Binder variants against a LytTR family protein

The target was a LytTR family DNA-binding domain-containing protein from Fibrella forsythiae.

Target sequence: MSIVTPSPTPLPGLHLRGLGRPLPISQIVRFEADDNYTRIYVRGQVHPLLYAYTLGVMCQRFPFMARITRSAAINPQHVQAVTRQGLELRNHPPVWLSRHYLKRLPAELSRARQVVDRQVYSKL

Starting binder sequence: QIKPPASVFLGLKRLQEAGVIAADGRSDQEFIAELAREEKPEVKRDLKKSNISPEVRREYEELLREIEAQ

All structures and effects on binding were predicted by building and assessing computer models of the interface, and none was measured.

1. Leu15His, in the binder's first helix, gave a far poorer predicted binder than the starting design, which served as the baseline. Leu15 had rested against target Pro106, Leu109 and Ser110, whereas the mutant could not be placed reliably on the target. That largely nonpolar helical patch probably suited an aliphatic side chain better than a polar imidazole ring.

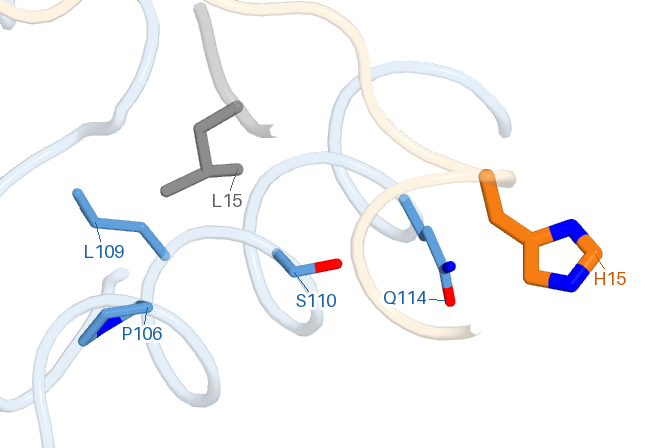
Leu15His, laid onto the earlier pose, with the old side chain in gray, the new one in orange and target Pro106, Leu109, Ser110 and Gln114 in blue. The close-ups each come from a single predicted structure, whose polar contacts are dashed; a bond that most other predictions lack is treated as absent in the text.

2. Phe31Trp, in the binder's second helix, ranked lower than the baseline. Phe31 had lain across target Val82, Thr83 and Arg84, where a strand runs into a loop. No dependable pose emerged with tryptophan, perhaps because the indole was too large for the space.

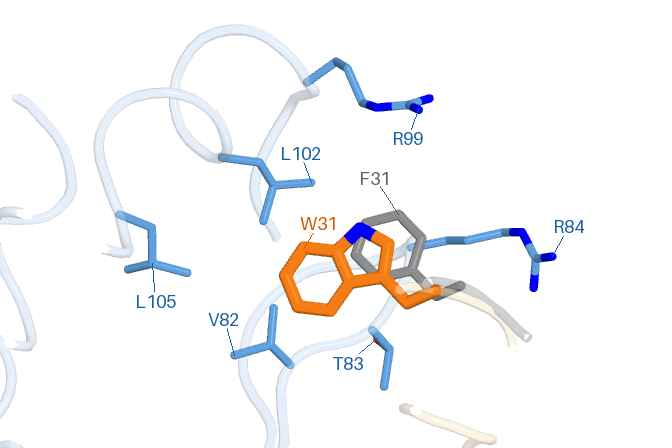
Phe31Trp, laid onto the earlier pose, near target Val82, Thr83, Arg84 and Leu102.

3. With Ala22Pro, in the loop between those two helices, predicted affinity rose, and the mutant became the baseline. Ala22 had made a backbone-to-backbone hydrogen bond with target Gln80; proline, which has no amide hydrogen, packed against that residue instead. Binder Asp24 gained a hydrogen bond to the same glutamine and binder Arg26 leaned on it, while binder Ser27 bonded to the backbone of target Val82 and binder Ile21 lost touch with that valine. Proline may have stiffened the loop in a shape that suited the target strand.

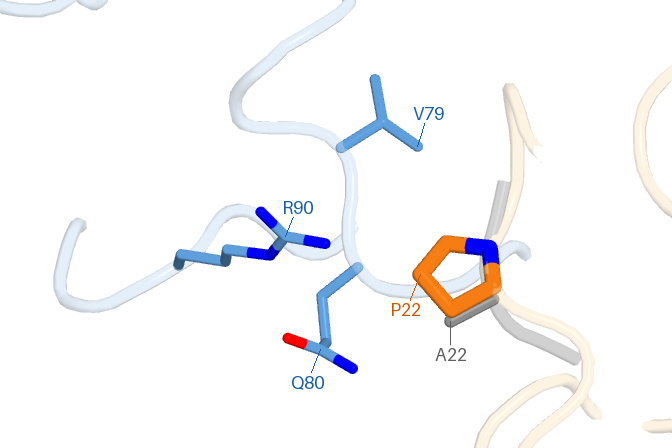
Ala22Pro beside target Val79, Gln80 and Arg90.

4. Pro22Gln made predicted binding much weaker, so the proline stayed. The ring had sat against target Gln80, and with glutamine the binder's placement became uncertain. This was consistent with the loop benefiting more from a restrained backbone than from a long polar side chain.

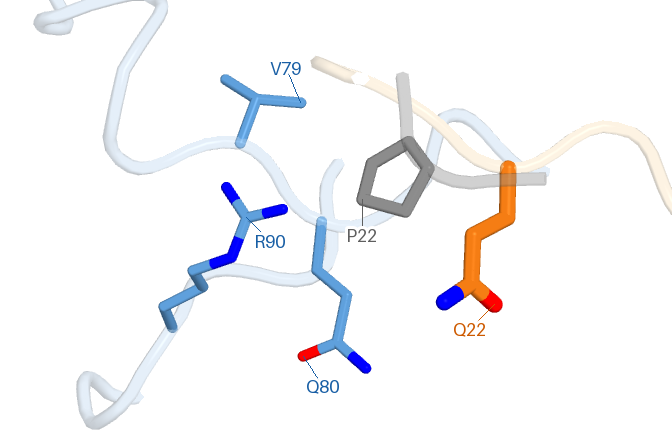
Pro22Gln with target Val79, Gln80 and Arg90.

5. Leu12Phe, in the first helix, ranked far below the baseline. Leu12 had bridged target Val82 on the strand and Pro106 on a helix, but the mutant yielded no trustworthy pose. Both side chains are hydrophobic, so the likely difficulty was fitting a broad, rigid ring between those two residues.

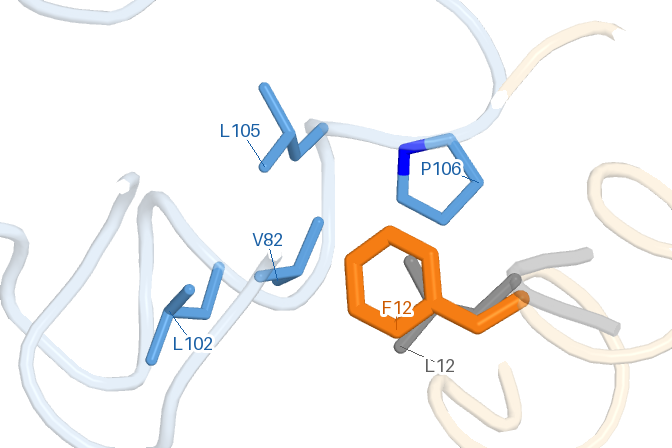
Leu12Phe among target Val82, Leu102, Leu105 and Pro106.

6. Asp28Thr, in the second helix, produced a far better predicted binder and was carried forward with Pro22. Asp28 had touched target Thr83 and shared a backbone-to-backbone hydrogen bond with target Val82; Thr28 also bonded to that valine's backbone. Binder Ile21 and Phe31 now packed against the valine, and binder Glu38 formed a salt bridge with target Arg84, although the contacts gained earlier by binder Asp24, Arg26 and Ser27 were lost. A small, uncharged side chain may have let the binder settle more snugly around this hydrophobic spot.

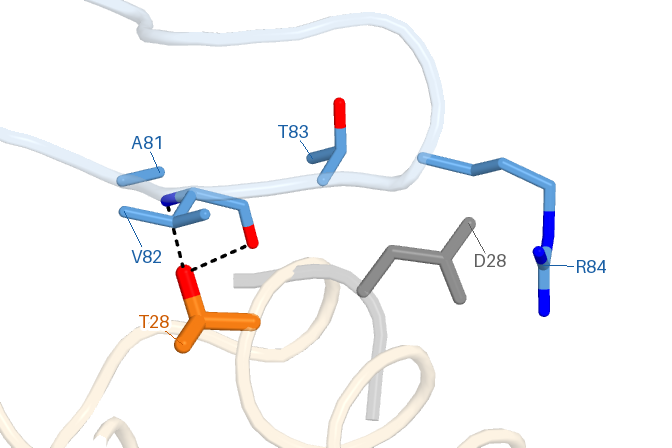
Asp28Thr alongside target Ala81, Val82, Thr83 and Arg84.

7. Predicted affinity fell sharply with Thr28Tyr. Tyrosine packed against target Val82, but the hydrogen bond to its backbone was gone, as was the salt bridge from binder Glu38 to target Arg84. New packing of binder Pro22 on target Val79 and binder Glu34 on target Arg84 did not compensate. The bulky ring probably prevented the close approach needed for hydrogen bonding to the strand.

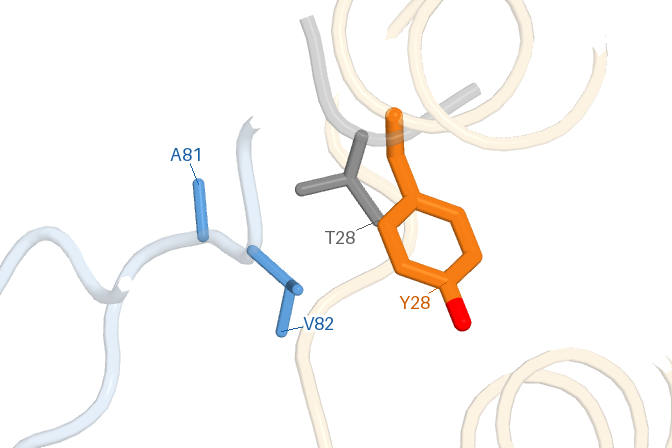
Thr28Tyr next to target Ala81 and Val82.

8. Ser27Tyr, early in the second helix, was a much poorer predicted binder than the baseline. Serine had only grazed target Ala81, Val82, Thr83 and Glu88, and tyrosine brushed just Val82 and Thr83. These marginal contacts did not explain so large a loss.

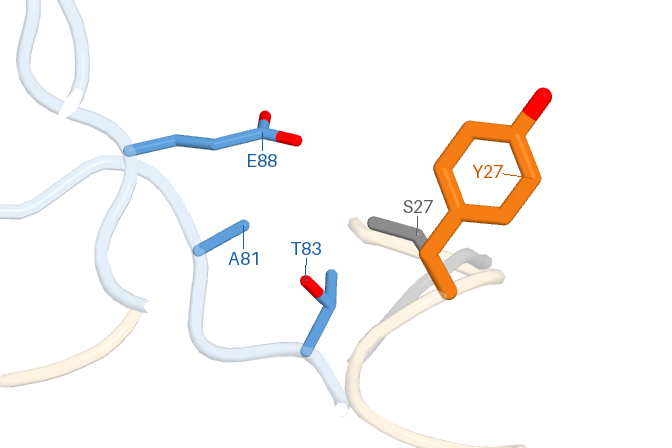
Ser27Tyr with target Ala81, Thr83 and Glu88.

9. Gly11Arg, in the first helix, ranked far lower. Gly11 had been just within reach of target Pro106, whereas arginine found no consistent partner and the binder shifted on the target. Having no side chain here may have been what allowed the helix to lie close.

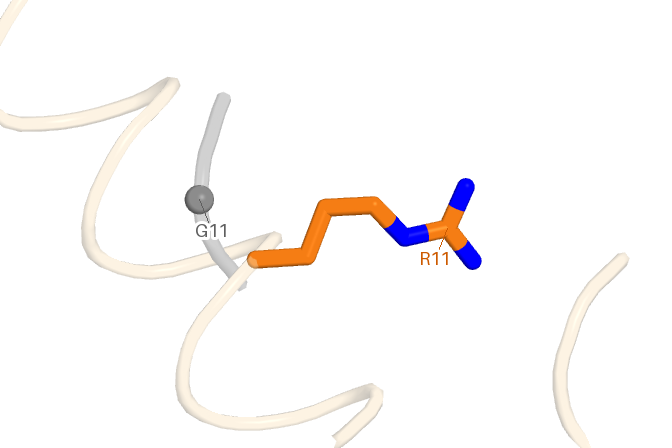
Gly11Arg, with the old binder laid onto the new pose and no target residue near enough to draw.

10. With Phe31Asp, predicted binding was far weaker. The phenyl ring had covered target Val82, Thr83 and Arg84, and the mutant had no well-defined position on the target. A short carboxylate presumably could not replace that nonpolar surface, even with an arginine nearby.

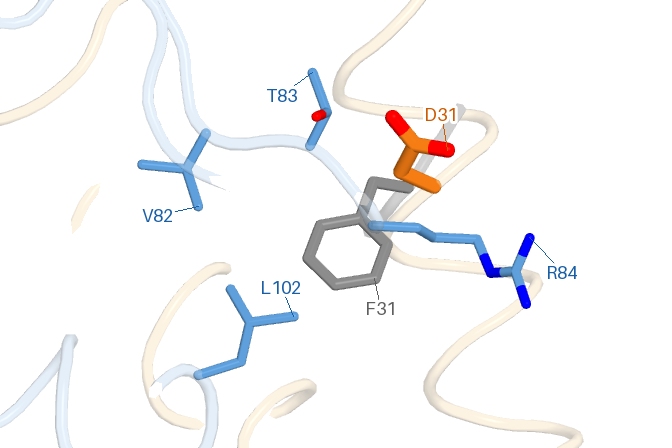
Phe31Asp near target Val82, Thr83, Arg84 and Leu102.

11. Phe31Glu lowered predicted affinity steeply. Glutamate kept contact with target Thr83 and made both a salt bridge with target Arg84 and a hydrogen bond to its backbone, but it gave up the ring's packing on target Val82. Binder Val8 and Leu35 picked up target Leu102 and Arg84, respectively, while binder Leu12 lost target Pro106 and binder Thr28 lost its hydrogen bond to the strand. The new polar bonds seemed a poor trade for the contacts they displaced.

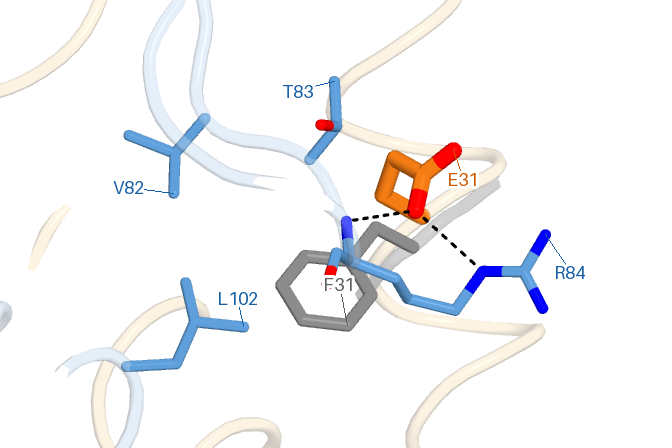
Phe31Glu with target Val82, Thr83, Arg84 and Leu102.

12. Leu12Phe, repeated on the baseline that now carried Thr28, was again a far poorer predicted binder. Leucine had still spanned target Val82 and Pro106, and phenylalanine once more left the pose unresolved. The edit at binder position 28 had apparently made no extra room for a ring.

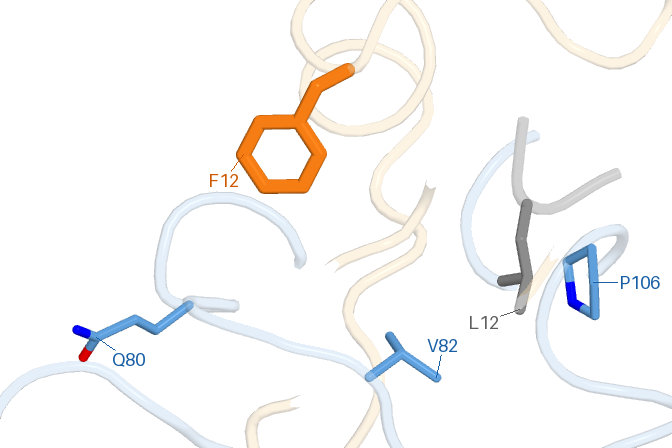
Leu12Phe, laid onto the earlier pose, near target Gln80, Val82 and Pro106.

13. Phe31Leu ranked below the baseline, though by less than the acidic replacements had. Leucine reached the same target residues as phenylalanine: Val82, Thr83 and Arg84. Keeping a hydrophobic side chain probably limited the damage, with the smaller group covering that stretch less fully than a flat ring.

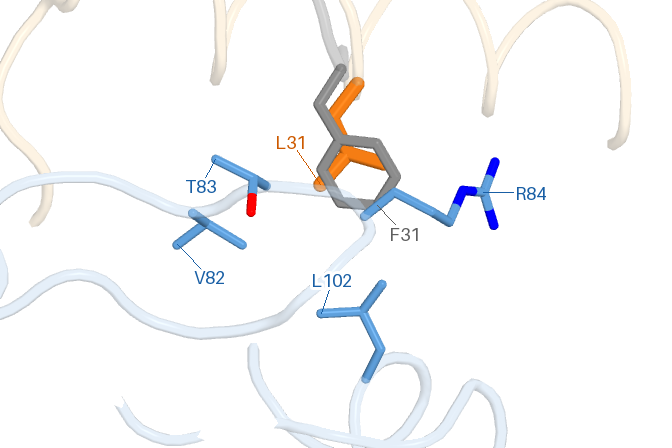
Phe31Leu beside target Val82, Thr83, Arg84 and Leu102.

14. Predicted binding was stronger with Gly25Ser, a loop edit that joined Pro22 and Thr28 in the baseline. Glycine had made no persistent contact with the target, and serine only skimmed target Gln80 and Ala81. Such light contact hardly accounted for the gain, though replacing glycine may also have reduced the loop's flexibility.

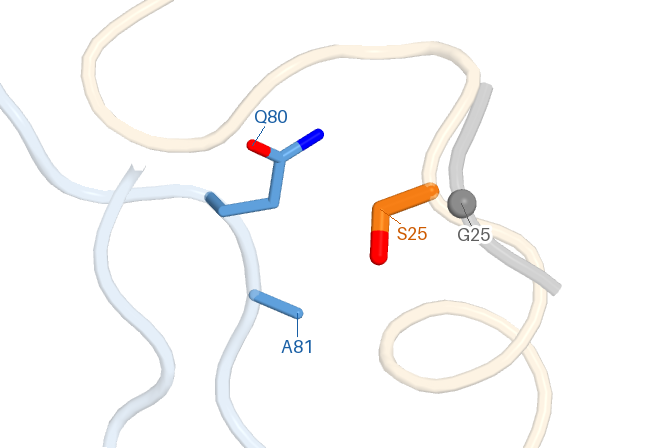
Gly25Ser next to target Gln80 and Ala81.

15. Leu12Lys caused a large fall in predicted affinity. Leucine had fitted between target Val82 and Pro106, and no convincing arrangement of the complex was found with lysine. Burying a charge between two nonpolar residues would be costly, which was the likely explanation.

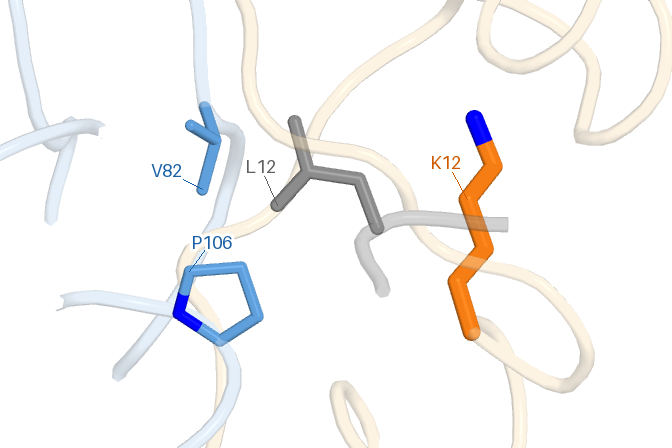
Leu12Lys, laid onto the earlier pose, with target Val82 and Pro106.

16. Val20Phe, in the binder's loop, gave a poorer predicted binder. Valine and phenylalanine both lay against target Arg113, so the larger side chain gained no new partner. The contacts offered no clear reason for the decline.

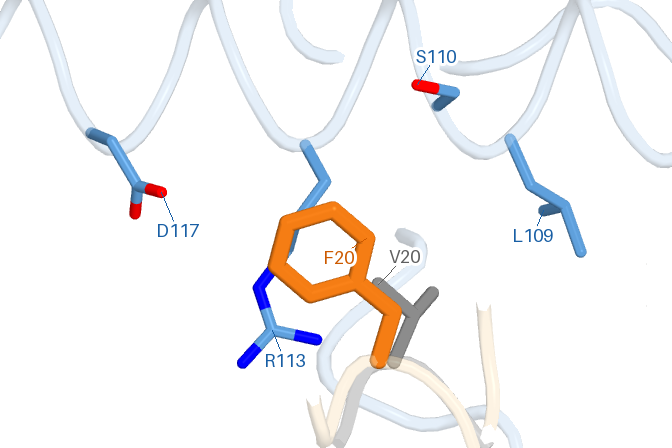
Val20Phe near target Leu109, Ser110, Arg113 and Asp117.

17. Phe31Ile ranked much lower than the baseline. Isoleucine kept target Val82 and reached target Leu102, but let go of target Thr83 and Arg84, and binder Glu38 lost its salt bridge to that arginine. Binder Val8 and Ser27 gained packing on target Pro106 and Thr83, respectively, and binder Thr28 made a backbone-to-backbone hydrogen bond with target Val82, without offsetting the loss. Since leucine had cost less, branching close to the backbone probably gave the side chain an unsuitable shape for reaching along the strand.

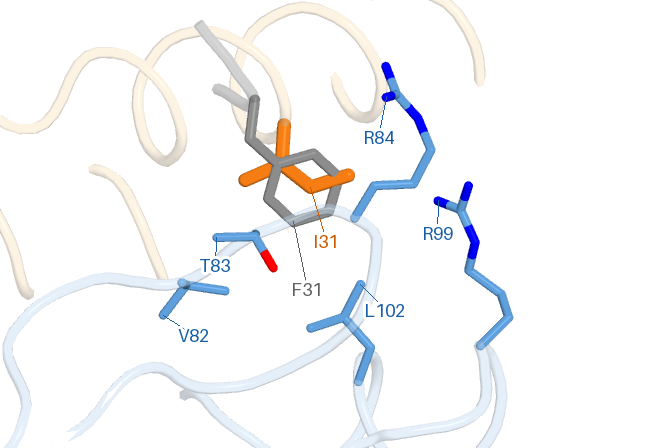
Phe31Ile among target Val82, Thr83, Arg84, Arg99 and Leu102.

The best design overall was Ala22Pro + Gly25Ser + Asp28Thr, a far better predicted binder than the start, with a confidently modelled interface.

Final binder sequence: QIKPPASVFLGLKRLQEAGVIPADSRSTQEFIAELAREEKPEVKRDLKKSNISPEVRREYEELLREIEAQ

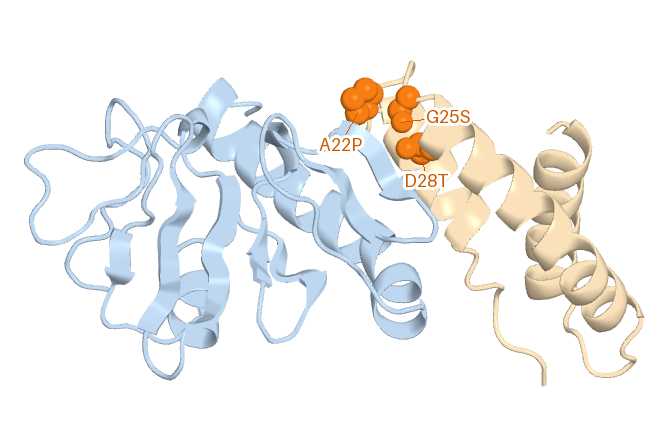
The whole final complex, with the target in pale blue, the binder in pale orange and the side chains that differ from the start as orange spheres.

The predictions favored a closely fitted hydrophobic core, with binder Leu12 between target Val82 and Pro106, binder Leu15 on target Pro106, Leu109 and Ser110, and binder Phe31 across target Val82, Thr83 and Arg84. Every replacement tried at these positions ranked lower, including hydrophobic ones at 12 and 31, so shape appeared to matter as well as nonpolar character. Around the core, binder Val8, Val20 and Ile21 met target Lys103, Arg113 and Val82, respectively, and binder Glu34 and Glu38 paired with target Arg84. Of these outer binder positions only Val20 was varied, so the value of the others rested on modelled contacts alone.

Along the target strand, the models preferred a small, neutral threonine at binder position 28, hydrogen bonded to the backbone of target Val82, preceded by a loop with proline at 22 and serine at 25. They disfavored charge at binder positions 12 and 31, histidine at 15, glutamine at 22, and bulky replacements for Gly11, Leu12, Val20, Ser27, Thr28 or Phe31.